Fitting a nanobody to a sugar-phosphate isomerase

The surface this nanobody covers combines hydrophobic strand and helix residues with exposed backbone and several charged side chains. It belongs to an RpiB/LacA/LacB family sugar-phosphate isomerase from the Terrabacteria group. All structures and binding outcomes here are computed predictions, not measurements.

Target sequence: MVRPLADAVARGDVERGIFFCGSGIGPAVAANKIPGVRAAVVENEWSARDGVEHVDVNLLTLGERVIGESLAKSIVDAYLSAKVQGGRHERRRDQIRAMESSPRAEREETKLLKGRVP

Starting nanobody: QVQLVESGGGSVQAGGSLRLSCAASGKTSSLQLMGWFRQAPGKEREGVAALIRKIGNPYYADSVKGRFTVSLDNAKNTVYLQMNSLKPEDTALYYCAATNFVYDGLLRRGAYAYWGQGTQVTVSA

Computed backbone of the complex, before any changes:
Amino acid sequence: MVRPLADAVARGDVERGIFFCGSGIGPAVAANKIPGVRAAVVENEWSARDGVEHVDVNLLTLGERVIGESLAKSIVDAYLSAKVQGGRHERRRDQIRAMESSPRAEREETKLLKGRVP
Amino acid sequence: QVQLVESGGGSVQAGGSLRLSCAASGKTSSLQLMGWFRQAPGKEREGVAALIRKIGNPYYADSVKGRFTVSLDNAKNTVYLQMNSLKPEDTALYYCAATNFVYDGLLRRGAYAYWGQGTQVTVSA
């Protein structure tokens, strides 16, 4: 289950995690529900590197039914060696972060807490 | 629960070789990242080598690359560290470590949940 890995990434216990699964798709979708997690499923070295450099992908999912062992090794190596790039890419990451803090979501949480009656 | 037990430490002269073993027991099927760390007197514990179980990728600290080889016997749930061309600066207490997920910083101690008690390696000049 991807949840424990995603929680560790979100807490900052580790900077990046890698999750092996059947297709990679479901775990990535699930992990992205956790604030602070930026998960992506990838099938090649270029996407793994690009995800870190441009988006700071901090949770990578790999589909064991989709990619072979040699490609998986190459993808993992590219992901772990990649460095986040600054400049115009930083604004993209800021925009993603801002979506997690939507005022509507914050208002709903506050409303629920104030409305709690024993 | 996972238990890790190291063995194979000892004393050897510079240029010699040793092979460390780490037997894992308990709920070992969930282990995905396995590694070796060492701590010399008065120094911080440092990563030496690590291995991603699912794909067999080994990773090494620069100081041991080319001299040490990490490997895994899945049938015995045992990870090995073959140490060749040993130097006095390799003298340390060596720890086996493992965890259920693959994290970045494969040689950073904070990524590992389970630890052995260590085995001493002493290399004489």

Numbering is sequential along each chain, with no antibody scheme. In the nanobody's CDR2 loop, Ile52, Lys54 and Ile55 gather around target Phe20, while Asn57 and Tyr59 hydrogen-bond to target Asp77. In CDR3, residues 101 to 104 lie along the target, with backbone hydrogen bonds to its Arg16 and Ile18. Each mutant is built on and compared with the current lead, initially this starting design.

What happens when F101L trades an aromatic ring in CDR3 for leucine? The substitution is expected to hurt. Both side chains rest against target Pro4 and Leu5, so the contacts alone do not explain the loss. The broader ring may cover this helical patch more fully.

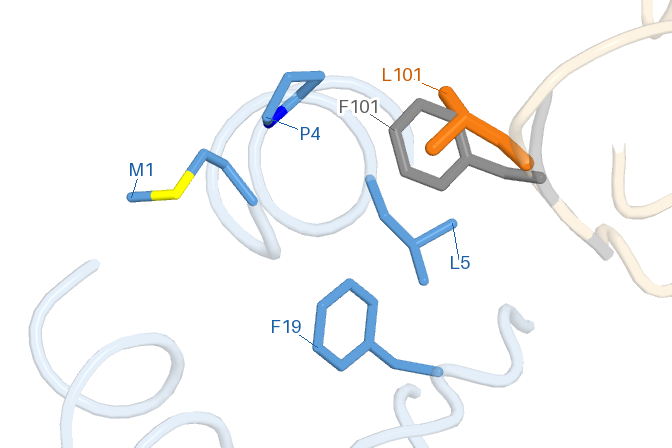
F101L is shown with the old side chain in gray, the new one in orange, and target Met1, Pro4, Leu5 and Phe19 in blue. Dashes in these pictures mark polar contacts in a single prediction; the description keeps to bonds found in a majority of the models.

How does V102G, which removes the next side chain, fare? It underperforms severely in silico. Val102 lies against target Ile18 and pairs with its backbone, whereas the mutant has no reliably modelled binding arrangement. Glycine probably costs both hydrophobic contact and the stiffness that keeps the backbones aligned.

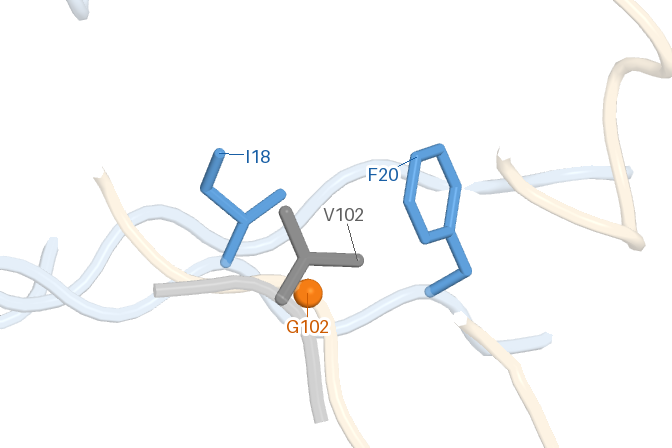
V102G is shown with target Ile18 and Phe20.

What does N57A, replacing an amide in CDR2 with a methyl side chain, do? It is predicted to be beneficial and becomes the current lead. Alanine keeps the contact with target Lys73 but gives up the hydrogen bond to target Asp77. That bond may have been worth little, since polar groups must shed water to pair up.

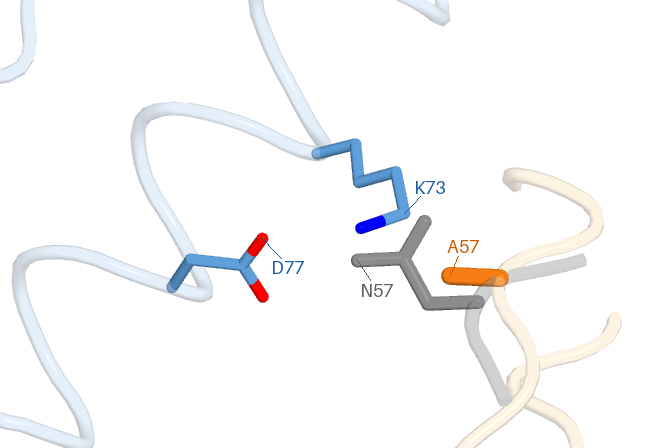
N57A appears beside target Lys73 and Asp77.

What follows when I52R puts a positive charge into CDR2? The prediction is strongly deleterious. Ile52 sits against target Phe20, and with arginine the complex cannot be placed with confidence. A long, charged side chain likely fits poorly in this hydrophobic spot.

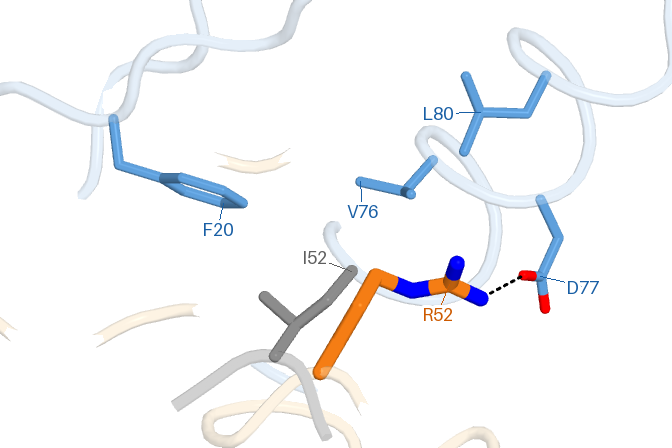
I52R is drawn with target Phe20, Val76, Asp77 and Leu80.

How do D104E and L106Y, both enlarging CDR3 side chains, perform together? The pair is expected to hurt badly. Glu104 keeps the backbone pairing with target Arg16 and reaches target Leu80, but loses aspartate's side-chain hydrogen bonds to the backbone of target Glu15 and Arg16. Its negative charge stays near that of Glu15. Tyr106 meets target Leu80, as leucine does. Uncompensated repulsion or added bulk could be responsible, and neither substitution can be singled out.

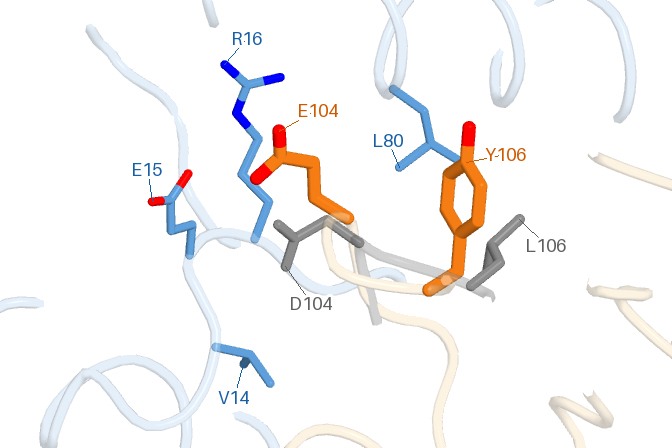
D104E and L106Y are shown with target Val14, Glu15, Arg16 and Leu80.

What about a small, branched side chain at position 101, through F101V? This mutant underperforms in silico. Valine still reaches target Leu5 but loses target Pro4. Together with the leucine result, this suggests that the patch rewards the size and flat face of phenylalanine.

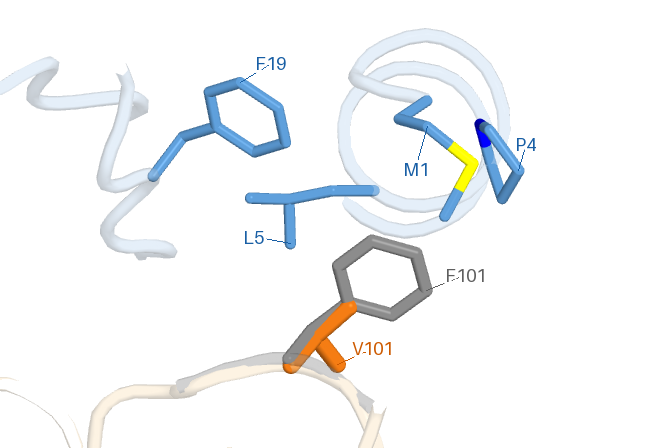
F101V appears with target Met1, Pro4, Leu5 and Phe19.

How does the interface respond to an aromatic ring from I55F? The substitution is predicted to be deleterious. In the current lead, Ile55 touches target Phe20, Ala72 and Lys73, and phenylalanine keeps these while adding target Glu69. Touching more residues need not mean fitting better, and the ring's shape may be less suited to this space between strand and helix.

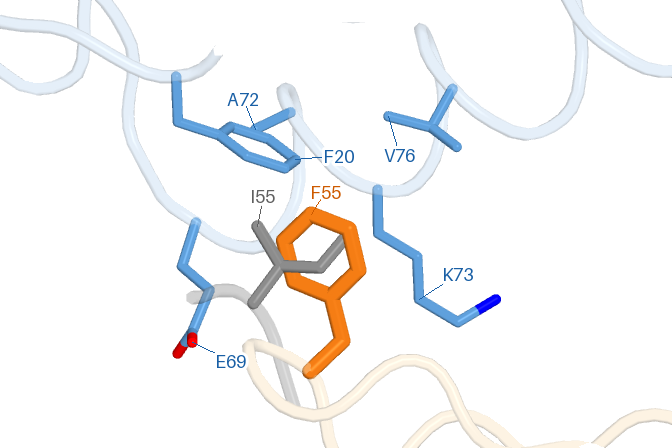
I55F is drawn among target Phe20, Glu69, Ala72, Lys73 and Val76.

What comes of combining M34L in CDR1 with D104V in CDR3? The mutant outperforms the current lead in silico, and both substitutions are carried forward. Position 34 has no lasting target contact before or after. Val104 gives up aspartate's side-chain hydrogen bonds but keeps the backbone pairing with target Arg16 and settles against target Tyr79 and Leu80. Nanobody Tyr59 also picks up contact with that leucine. Trading repulsion from target Glu15 for hydrophobic contact is a plausible explanation, although a contribution from M34L cannot be excluded.

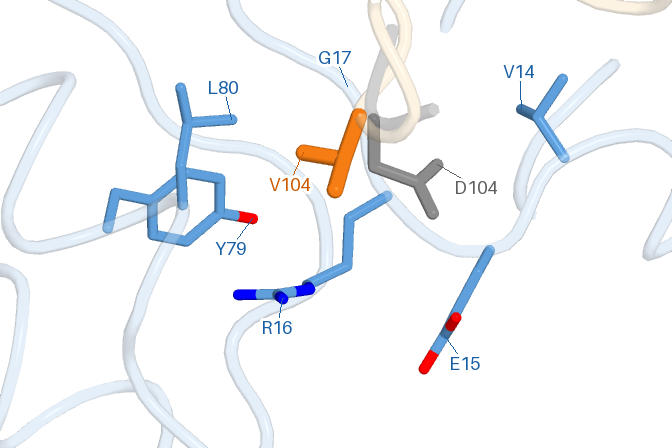
D104V is shown with target Glu15, Arg16, Tyr79 and Leu80.

What is the effect of the extra carbon in V102I? It is predicted to be neutral, so valine stays. Isoleucine preserves the backbone bond and side-chain contact with target Ile18 and extends to target Phe20, with no evident return for the added reach.

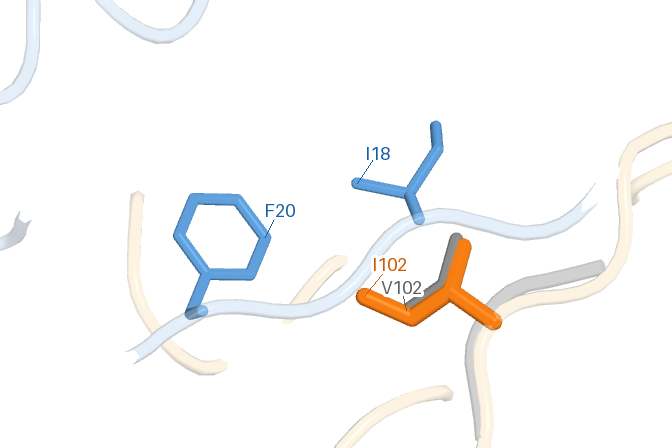
V102I appears beside target Ile18 and Phe20.

And how does V102Y fare at the same position? Tyrosine is expected to hurt greatly. It retains valine's backbone bond and contact with target Ile18 and adds target Phe20, just as isoleucine does, so the contacts do not account for the difference. The site may call for a compact side chain branched near the backbone, a shape that favors strand pairing.

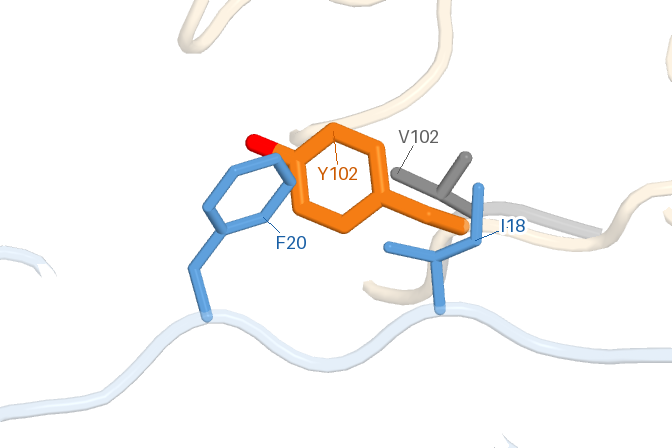
V102Y is drawn with target Ile18 and Phe20.

What happens when I55V shortens a CDR2 side chain by one carbon? The mutant underperforms in silico. Valine holds on to target Phe20 and Ala72 but no longer reaches target Lys73. Isoleucine's extra length seems useful for spanning this site.

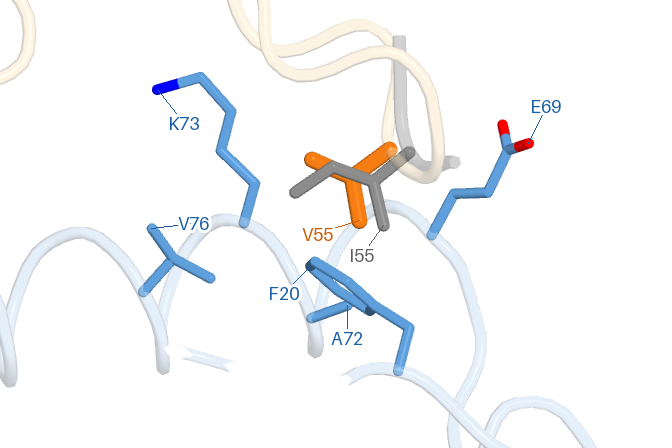
V55 from I55V is shown among target Phe20, Ala72 and Lys73.

How does CDR2 take I55Y together with P58Y? The combination is predicted to be highly deleterious. Tyr55 adds target Glu69 to isoleucine's contacts, and nanobody Val102 now touches target Phe20. Pro58 only grazes target Lys73, while Tyr58 has no consistent partner. The ring at 55 may fit poorly, as suspected for phenylalanine, and losing proline may loosen the loop, but the two effects cannot be separated.

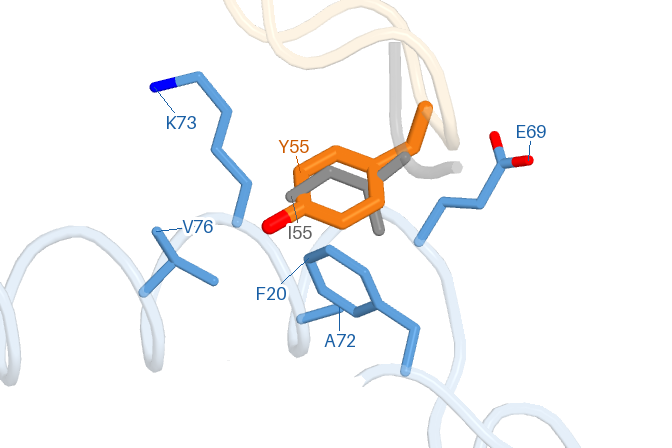
I55Y appears with target Phe20, Glu69, Ala72 and Lys73.

What does K54R, exchanging one positive residue for another, change? Predicted binding is about the same, and lysine is kept. Arginine maintains the salt bridge to target Glu64 and the contact with target Phe20, though it no longer nestles against Glu64. Either residue appears able to supply the charge pairing.

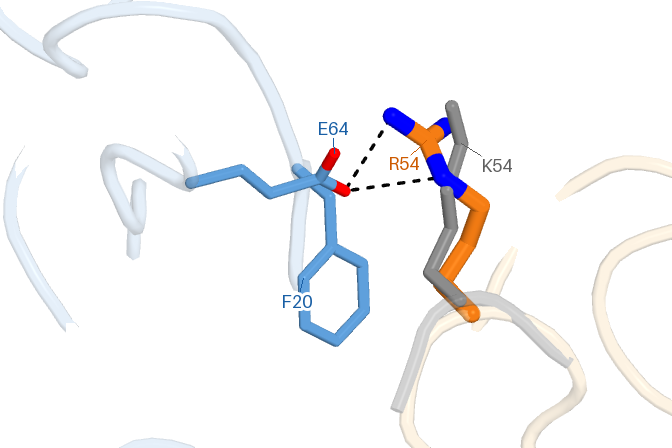
K54R is drawn beside target Phe20 and Glu64.

How does Q32I, making a polar CDR1 residue hydrophobic, turn out? It is expected to hurt. Gln32 just brushes target Phe20, and isoleucine makes no persistent target contact. So faint a contact explains little, and an effect on loop shape is possible.

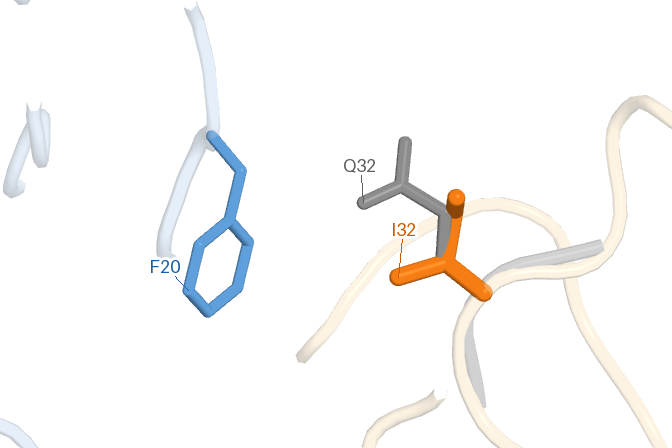
Q32I is shown with target Phe20.

What results from A111H, which adds an imidazole ring late in CDR3? The substitution is expected to help and joins the current lead. Ala111 has no regular target contact, whereas histidine lightly touches target Val14. Nanobody Val104 also gains contact with target Ile18, so the benefit may be indirect, arising from how the loop sits.

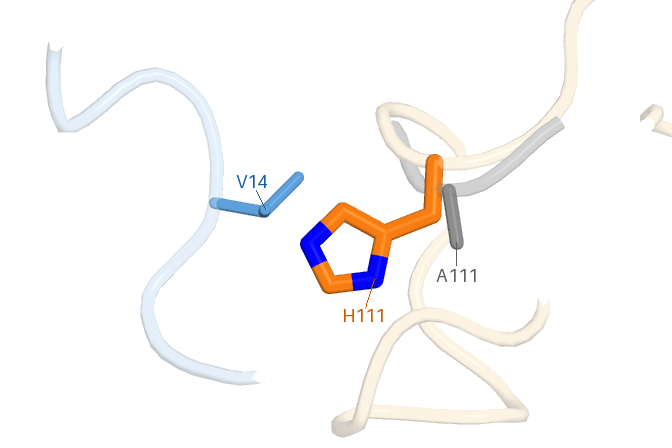
A111H appears with target Val14.

What difference does a hydroxyl make in A57S? The predicted effect is neutral, and alanine remains. Both residues lie against target Lys73, and serine does not restore asparagine's hydrogen bond to target Asp77. Small size may count for more here than polarity.

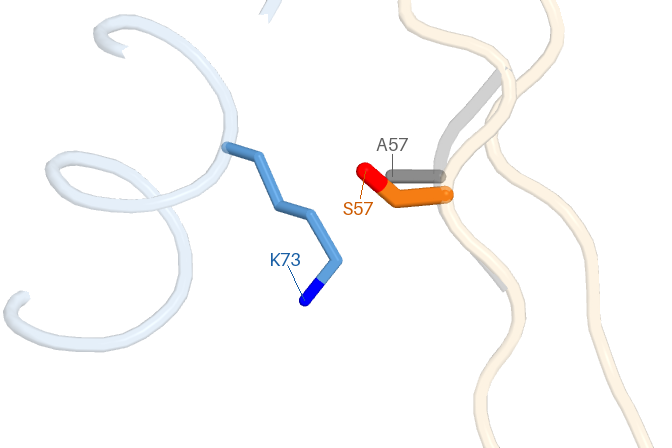
A57S is drawn beside target Lys73.

How does L106N, a polar replacement of similar size, perform? It underperforms by a wide margin in silico. In the current lead Leu106 only skims target Leu80, as does asparagine. Elsewhere, nanobody Val104 loses target Ile18 and Tyr79, while nanobody Phe101 gains target Phe19. These shifts suggest that leucine helps position CDR3 despite its slight direct contact.

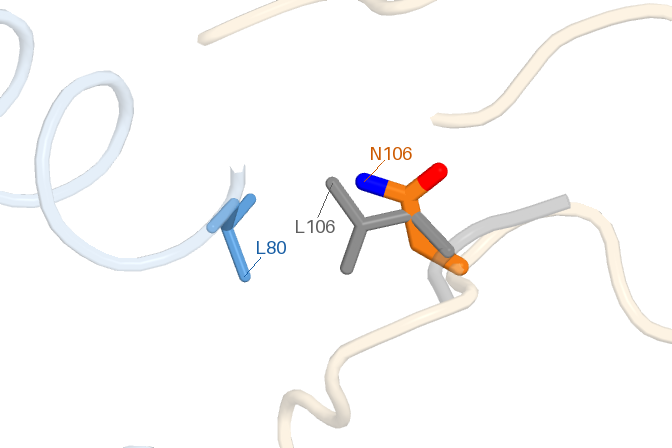
L106N is shown with target Leu80.

The best design overall carries M34L, N57A, D104V and A111H. It far outperforms the starting nanobody in silico, and its interface is modelled with confidence.

Final nanobody: QVQLVESGGGSVQAGGSLRLSCAASGKTSSLQLLGWFRQAPGKEREGVAALIRKIGAPYYADSVKGRFTVSLDNAKNTVYLQMNSLKPEDTALYYCAATNFVYVGLLRRGHYAYWGQGTQVTVSA

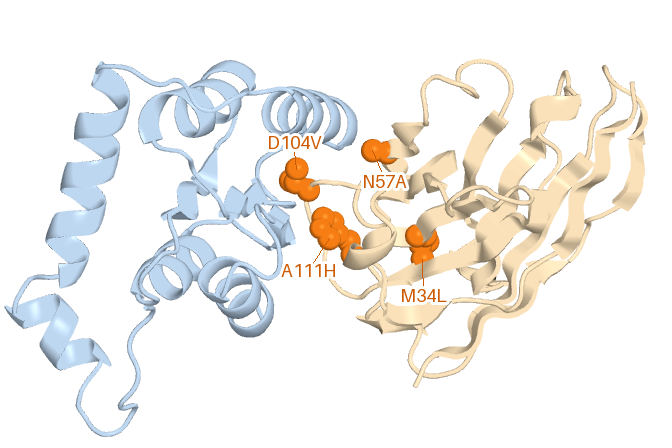
The final complex has the target in pale blue, the nanobody in pale orange, and the side chains that differ from the start as orange spheres.

For this target, the predictions favor well-fitted hydrophobic side chains around a stretch of backbone pairing. In CDR3, that means Phe101 against target Pro4 and Leu5, valine or isoleucine at 102 against target Ile18, and Val104 against target Arg16, Ile18, Tyr79 and Leu80, though Val104 is only seen together with Leu34. Leu106 and His111 are preferred, perhaps as supports for the loop. In CDR2, the predictions favor isoleucines at 52 and 55 around target Phe20, a positive residue at 54 facing target Glu64, and a small one at 57. Nanobody Tyr59, on target Asp77 and Leu80, and Tyr103, on target Leu5 and Val14, complete the interface but are untested.

The predictions argue against smaller aliphatic residues at nanobody position 101, glycine or tyrosine at 102, arginine at 52, a shorter or aromatic side chain at 55, isoleucine at 32 and asparagine at 106. More tentatively, they disfavor an acidic residue at 104, next to the target's Glu15.